# Fitting an antibody to RNaseH, side chain by side chain

A lone tryptophan sits in one of the helices of our target, RNaseH, on a stretch of surface that mixes aromatic, small hydrophobic and charged residues. What should an antibody offer such a surface?

Target sequence: MSKQRTLTMRDRQVLAQRWEAGDGAVNIAVELGFSPAAIYQELKRGSTGELDQNKRLKYDPEKGQAVYQANLRNRGRRPAARK

Starting antibody Fv: VH: QVQLQQSGAEVKKPGESLKISCEASGYSSTYDFIGWVRQMPGKGLEWMGIILIDYDRIRYSPPFQGQVTITADRSITTAYLEWSSLKASDTAMYYCARNPHPKDEVGSDPWGQGTLVTVSS VL: DIQMTQSPDSLAVSLGERATINCESSQTISFDEYQLKLLAWYQQKPGQPPKLLISWGSTRASGVPDRFSGSGSGTSFTLTISSLQAEDVAVYYCQQFGGTSYTFGQGTRLEIK

HC and LC mark the antibody's heavy and light chains, each numbered sequentially, and residues without those marks belong to the target. Every structure and outcome here is computed, with nothing measured. Each trial makes substitutions in the baseline, the best design so far. The starting baseline has no reliable pose on the target, so its residues have no assignable contacts.

## 1. HC K103H + LC L38Q

What happens when a CDR-H3 lysine becomes histidine and a CDR-L1 leucine becomes polar glutamine? The pair is predicted to be deleterious. Binding geometry remains uncertain, so no contact explains why.

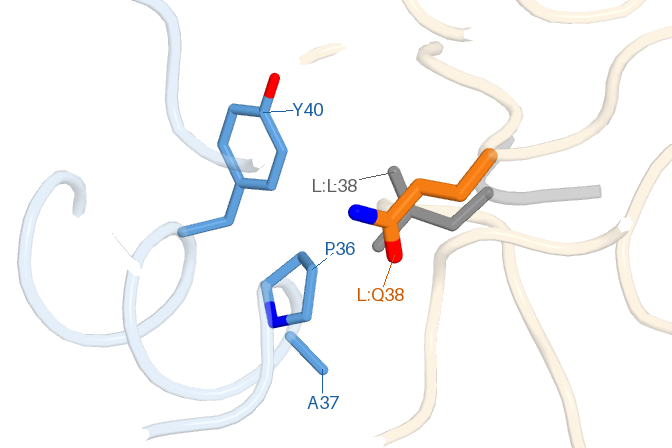
LC L38Q near P36, A37 and Y40, with the old side chain gray, the new one orange and target residues blue. Dashes in these pictures mark polar contacts in a single prediction; the discussion ignores those that don't recur across predictions.

## 2. LC Y34F + LC L38S

Can CDR-L1 spare a tyrosine's hydroxyl while its leucine shrinks to serine? The predicted effect is neutral, and the baseline stays. With the antibody still unplaced, this says little about what either position needs.

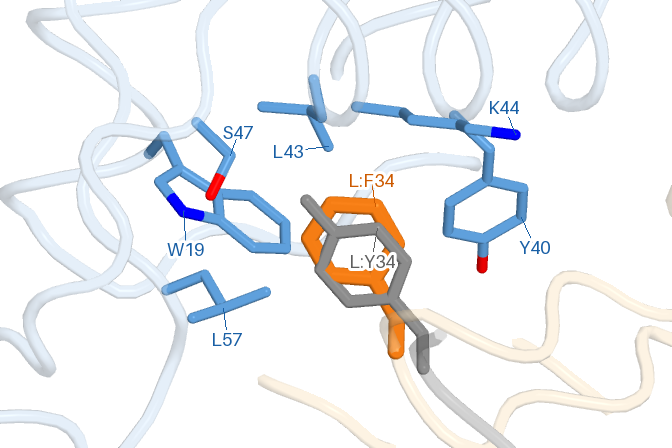
LC Y34F with W19, Y40, L43 and K44.

## 3. LC F31W + LC G99N

How about a larger ring in CDR-L1 and asparagine for a CDR-L3 glycine? By the model, this variant is less likely to bind. Both substitutions add bulk, but there is no dependable structure in which to look for crowding.

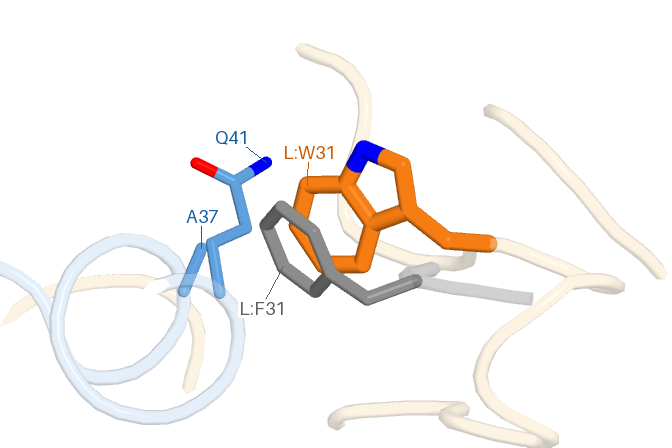
LC F31W near A37 and Q41, with the old binder overlaid on the new pose.

## 4. HC R57L + LC G98H

Suppose a CDR-H2 arginine turns hydrophobic and another CDR-L3 glycine gains an imidazole ring: what follows? Predicted binding weakens. The pose stays unresolved, leaving the cause open.

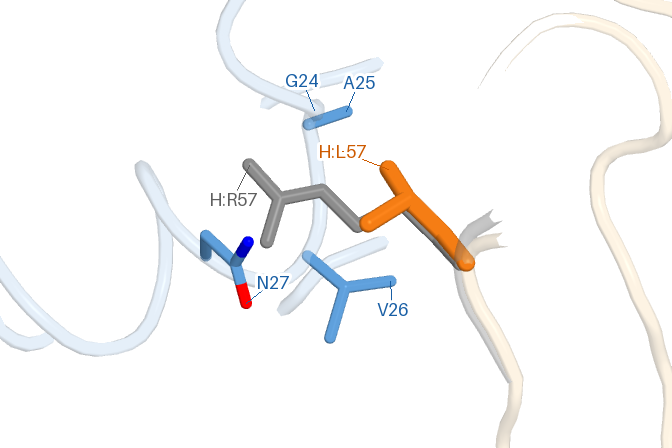
HC R57L beside G24, A25, V26 and N27, with the old binder overlaid on the new pose.

## 5. HC R59T + LC Y102K

What if CDR-H2 gives up a positive charge while CDR-L3 gains one in place of an aromatic ring? The exchange is predicted to be deleterious, and yields no trustworthy contacts to interpret.

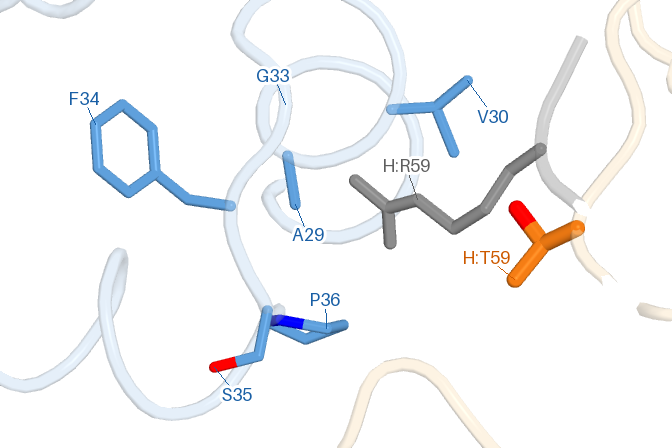
HC R59T with A29, V30, G33 and F34.

## 6. HC R59Y + LC G98N

Does tyrosine suit that same CDR-H2 position, with asparagine replacing glycine in CDR-L3? The model makes this design less likely to bind. It too lacks a settled pose, and neither substitution can be singled out.

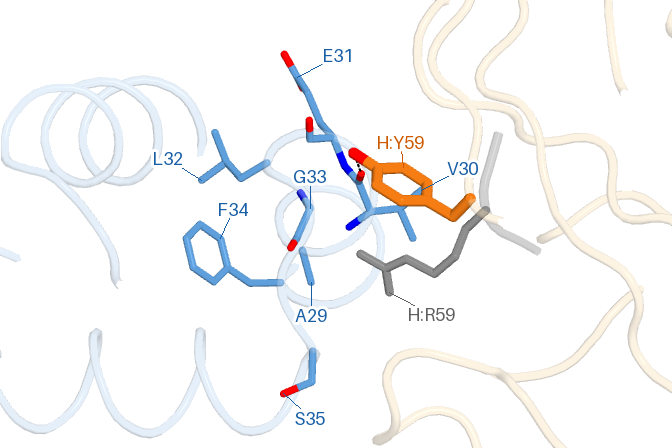
HC R59Y with A29, V30, E31 and F34.

## 7. LC Y34F + LC L38Y

What changes if we repeat trial 2 in CDR-L1 with tyrosine instead of serine at LC 38? This version is predicted to bind more weakly than the baseline. Since both trials share LC Y34F, the difference points to LC 38, perhaps to its bulk, though no reliable pose confirms that.

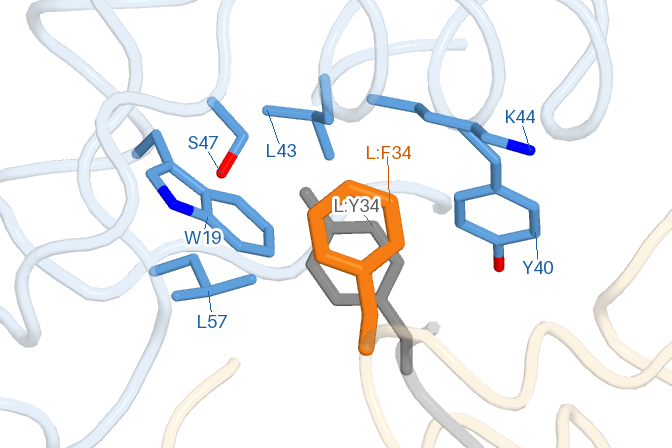
LC Y34F with Y40, L43, K44 and L57.

## 8. HC Y31H + HC P102E

Will a smaller ring in CDR-H1 matter, together with glutamate for a rigid CDR-H3 proline? The prediction is essentially unchanged. The antibody still has no clear placement, and we keep the starting baseline.

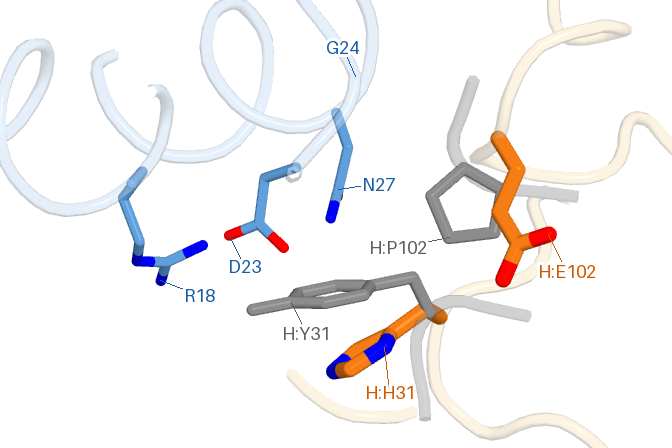
HC P102E and HC Y31H near R18, D23, G24 and N27.

## 9. LC E33K + LC F97S

What comes of reversing a charge in CDR-L1 and removing a ring from CDR-L3? Binding becomes less likely, by the model. Either chemical change is substantial, but the uncertain pose offers no explanation.

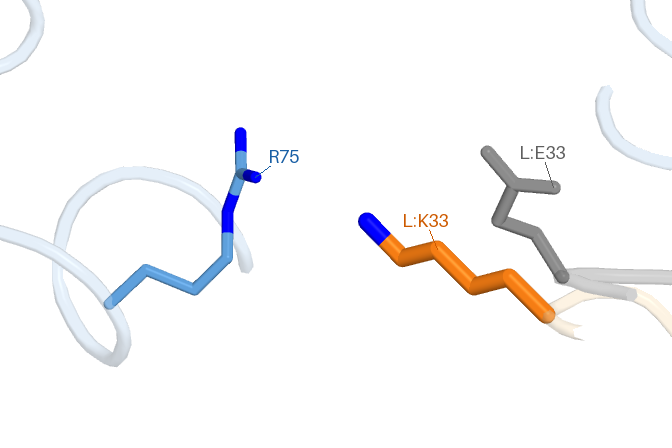
LC E33K near R75, with the old binder overlaid on the new pose.

## 10. HC R57S + HC R59K

Can two CDR-H2 arginines give way to serine and lysine, leaving one positive charge between them? The pair is predicted to be neutral. No convincing interface emerges, and it is not carried forward.

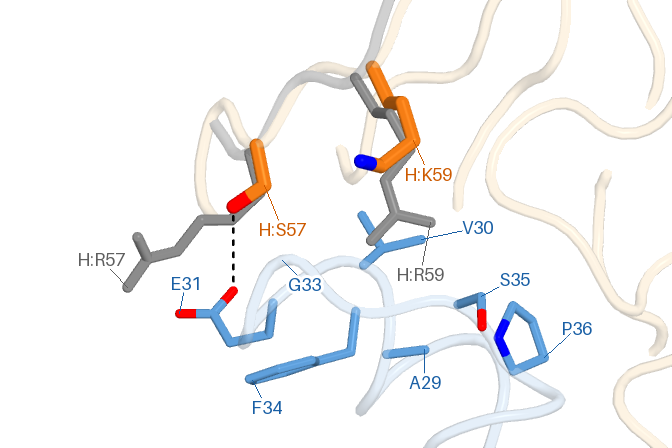
HC R59K and HC R57S with A29, V30, E31 and F34.

## 11. HC Y55K + LC T100N

And what of lysine for a CDR-H2 tyrosine, with asparagine for a CDR-L3 threonine, neither of which has an assignable contact? This design is more likely to bind, by the model, and becomes the baseline.

We now have a pose to read. HC K55 lies close to R18, a like charge that should repel it, while LC N100 only grazes F34 and S35. Those contacts do not explain the gain, and we cannot divide the credit.

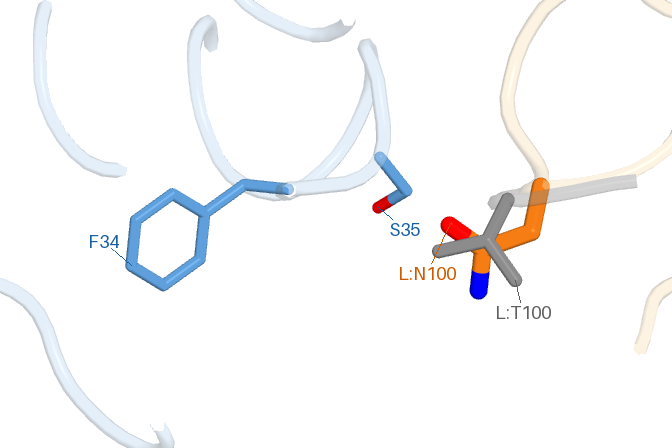
LC T100N beside F34 and S35.

## 12. HC E105D + LC L38E

In CDR-H3, HC E105 hydrogen-bonds to the backbone of G24, A25, V26 and N27 and rests against G24 and V26. In CDR-L1, LC L38 packs against P36 and Y40. What happens if we shorten the first and give the second a charge?

The result is predicted to be deleterious, and the pose is no longer reliable. Backbone amides at the start of a helix welcome a carboxylate, and aspartate may fall short of them. Alternatively, glutamate at LC 38 may sit poorly against a proline and an aromatic ring.

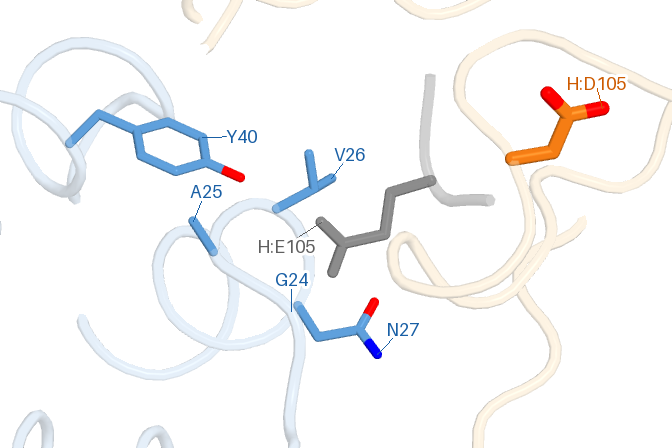
HC E105D with G24, A25, V26 and N27, the variant overlaid on the earlier design's pose.

## 13. HC R57Y + LC G98Y

HC R57 in CDR-H2 just brushes V30 and E31, and LC G98 in CDR-L3 makes a backbone-to-backbone hydrogen bond with A37. How do tyrosines fare at both positions?

They are predicted to weaken binding, and the model loses its grip on the pose. Where two backbones approach so closely, a ring may have no room, although losing the arginine could also matter.

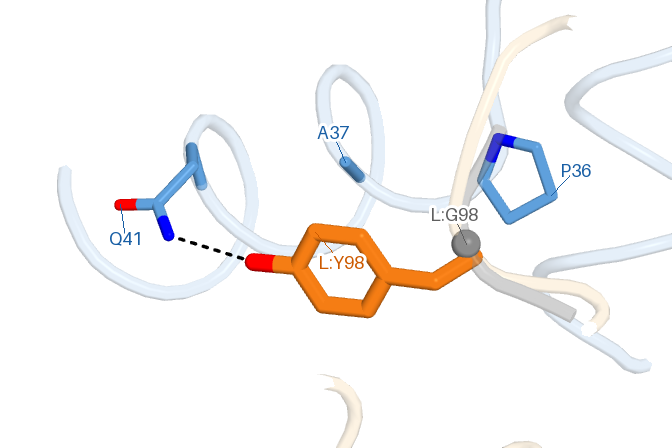
LC G98Y near P36, A37 and Q41.

## 14. HC F33W + LC G98F

HC F33 in CDR-H1 lies against N27 and V30, while LC G98 holds its backbone bond to A37. Is there space for tryptophan at the first and phenylalanine at the second?

By the model, binding is less likely, again without a dependable pose. This fits the idea that LC 98 excludes large rings, but tryptophan could equally overfill the contact with the V30 helix.

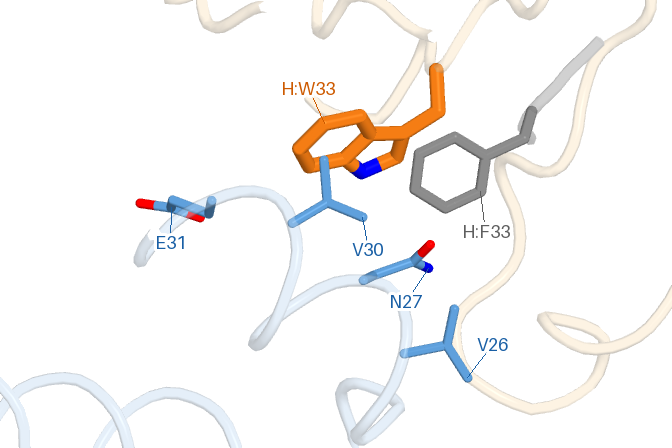
HC F33W with V26, N27, V30 and E31.

## 15. LC L36V + LC N100E

LC L36 in CDR-L1 packs against Y40, and LC N100 in CDR-L3 has only its glancing contact with F34 and S35. What do a shorter hydrophobe and an acid do here?

The variant is predicted to bind far more tightly, and both substitutions enter the baseline. LC V36 keeps the Y40 contact, and LC E100 settles against S35. The compact valine may let the loop seat better, but these modest contact changes do not account for so large a gain.

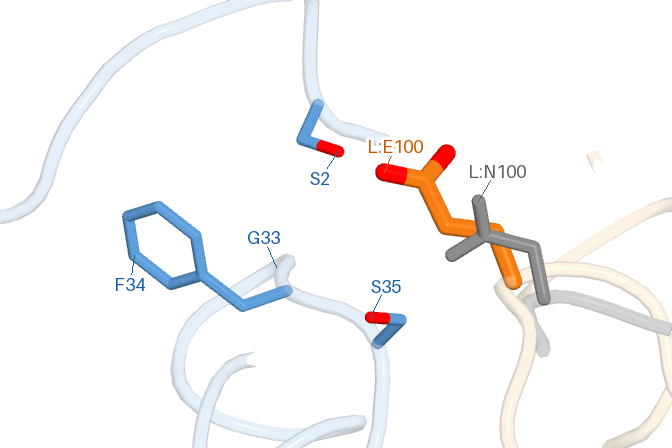
LC N100E with G33, F34 and S35.

## 16. HC Y31R + LC G98V

HC Y31 in CDR-H1 scarcely reaches N27. The backbone of LC G98 now hydrogen-bonds to S35 as well as to the A37 backbone. How will arginine and valine compare?

The pair is predicted to be beneficial and becomes the baseline. HC R31 forms salt bridges with D23 and E31, which plausibly outweigh its proximity to positive R18. LC V98 loses the S35 bond but keeps the one to A37 and adds packing on that alanine. Elsewhere, LC F97 gains contact with V26, while LC L38 leaves P36.

Valine may fit where aromatic rings do not. Still, every substitution at LC 98, including the earlier histidine and asparagine, came with a partner, so its own contribution is uncertain.

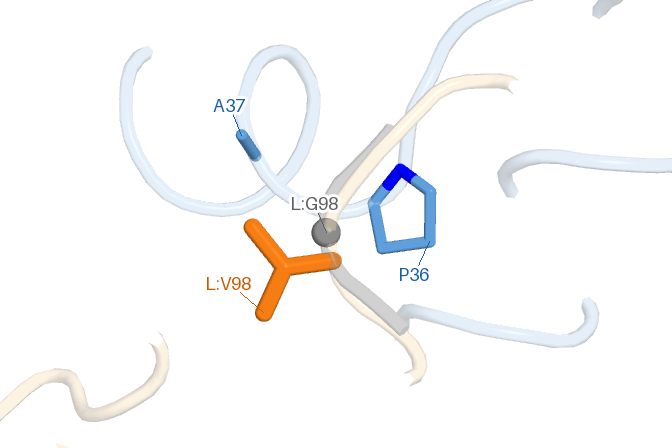
LC G98V beside P36 and A37.

## 17. LC Y34Q + LC L38R

In CDR-L1, LC Y34 nestles among W19, Y40, L43, K44 and L57 and hydrogen-bonds to the backbone of L43 and K44. LC L38 leans on Y40. Can glutamine and arginine take their places?

Predicted binding is far weaker. LC Q34 now touches only the target's K55, while LC R38 bonds to the G22 backbone and approaches a like charge, R56. HC R59 also loses its bond to A29, HC P102 its packing on D23, and HC E105 its packing on G24. Removing hydrophobic surface from around Y40 probably unseats the loop and shifts the whole antibody, though the two substitutions cannot be separated.

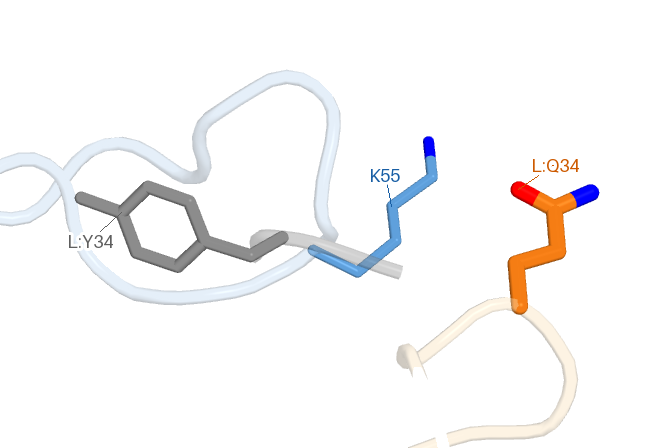
LC Y34Q near the target's K55, with the old binder overlaid on the new pose.

## What does this target want?

The best design is that of trial 16, carrying HC Y31R + HC Y55K + LC L36V + LC G98V + LC T100E. It has a confidently modelled interface and is far more likely to bind than the start, by the model.

Final antibody Fv: VH: QVQLQQSGAEVKKPGESLKISCEASGYSSTRDFIGWVRQMPGKGLEWMGIILIDKDRIRYSPPFQGQVTITADRSITTAYLEWSSLKASDTAMYYCARNPHPKDEVGSDPWGQGTLVTVSS VL: DIQMTQSPDSLAVSLGERATINCESSQTISFDEYQVKLLAWYQQKPGQPPKLLISWGSTRASGVPDRFSGSGSGTSFTLTISSLQAEDVAVYYCQQFVGESYTFGQGTRLEIK

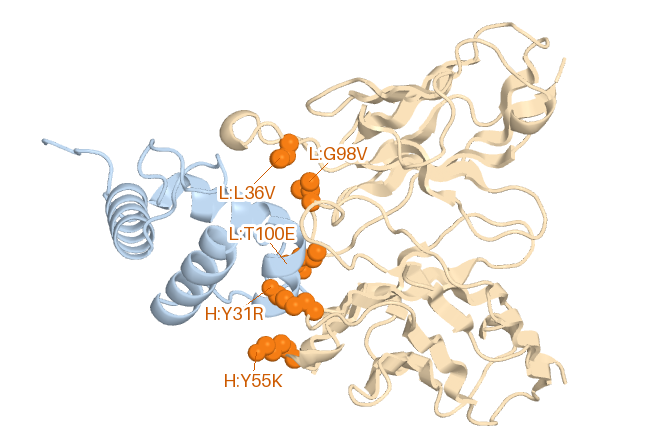
The whole final complex, with the target pale blue, the antibody pale orange and side chains that differ from the start as orange spheres.

The predictions favor hydrophobic cover around Y40, supplied by LC F31, LC V36 and LC L38, with a tyrosine at LC 34 reaching toward W19 and bonding to the backbone of L43 and K44. Beside it, acidic LC E33 pairs with K44. At LC 98, they favor a compact side chain that preserves the backbone bond to A37.

On the neighboring helix, HC F33 and HC I50 cover V30, while LC F97 and LC Y102 cover V26. The favored polar partners are glutamate at HC 105 for the backbone from A25 to N27, and arginine at HC 31 for D23 and E31. HC R57 bonds to the backbone of E31, and HC R59 to that of A29 and F34.

The predictions argue against large rings at LC 98 or a larger one at HC 33, a shorter acid at HC 105, charge at LC 38, and loss of the ring at LC 34. Each of these cautions rests on paired substitutions, so each remains an inference.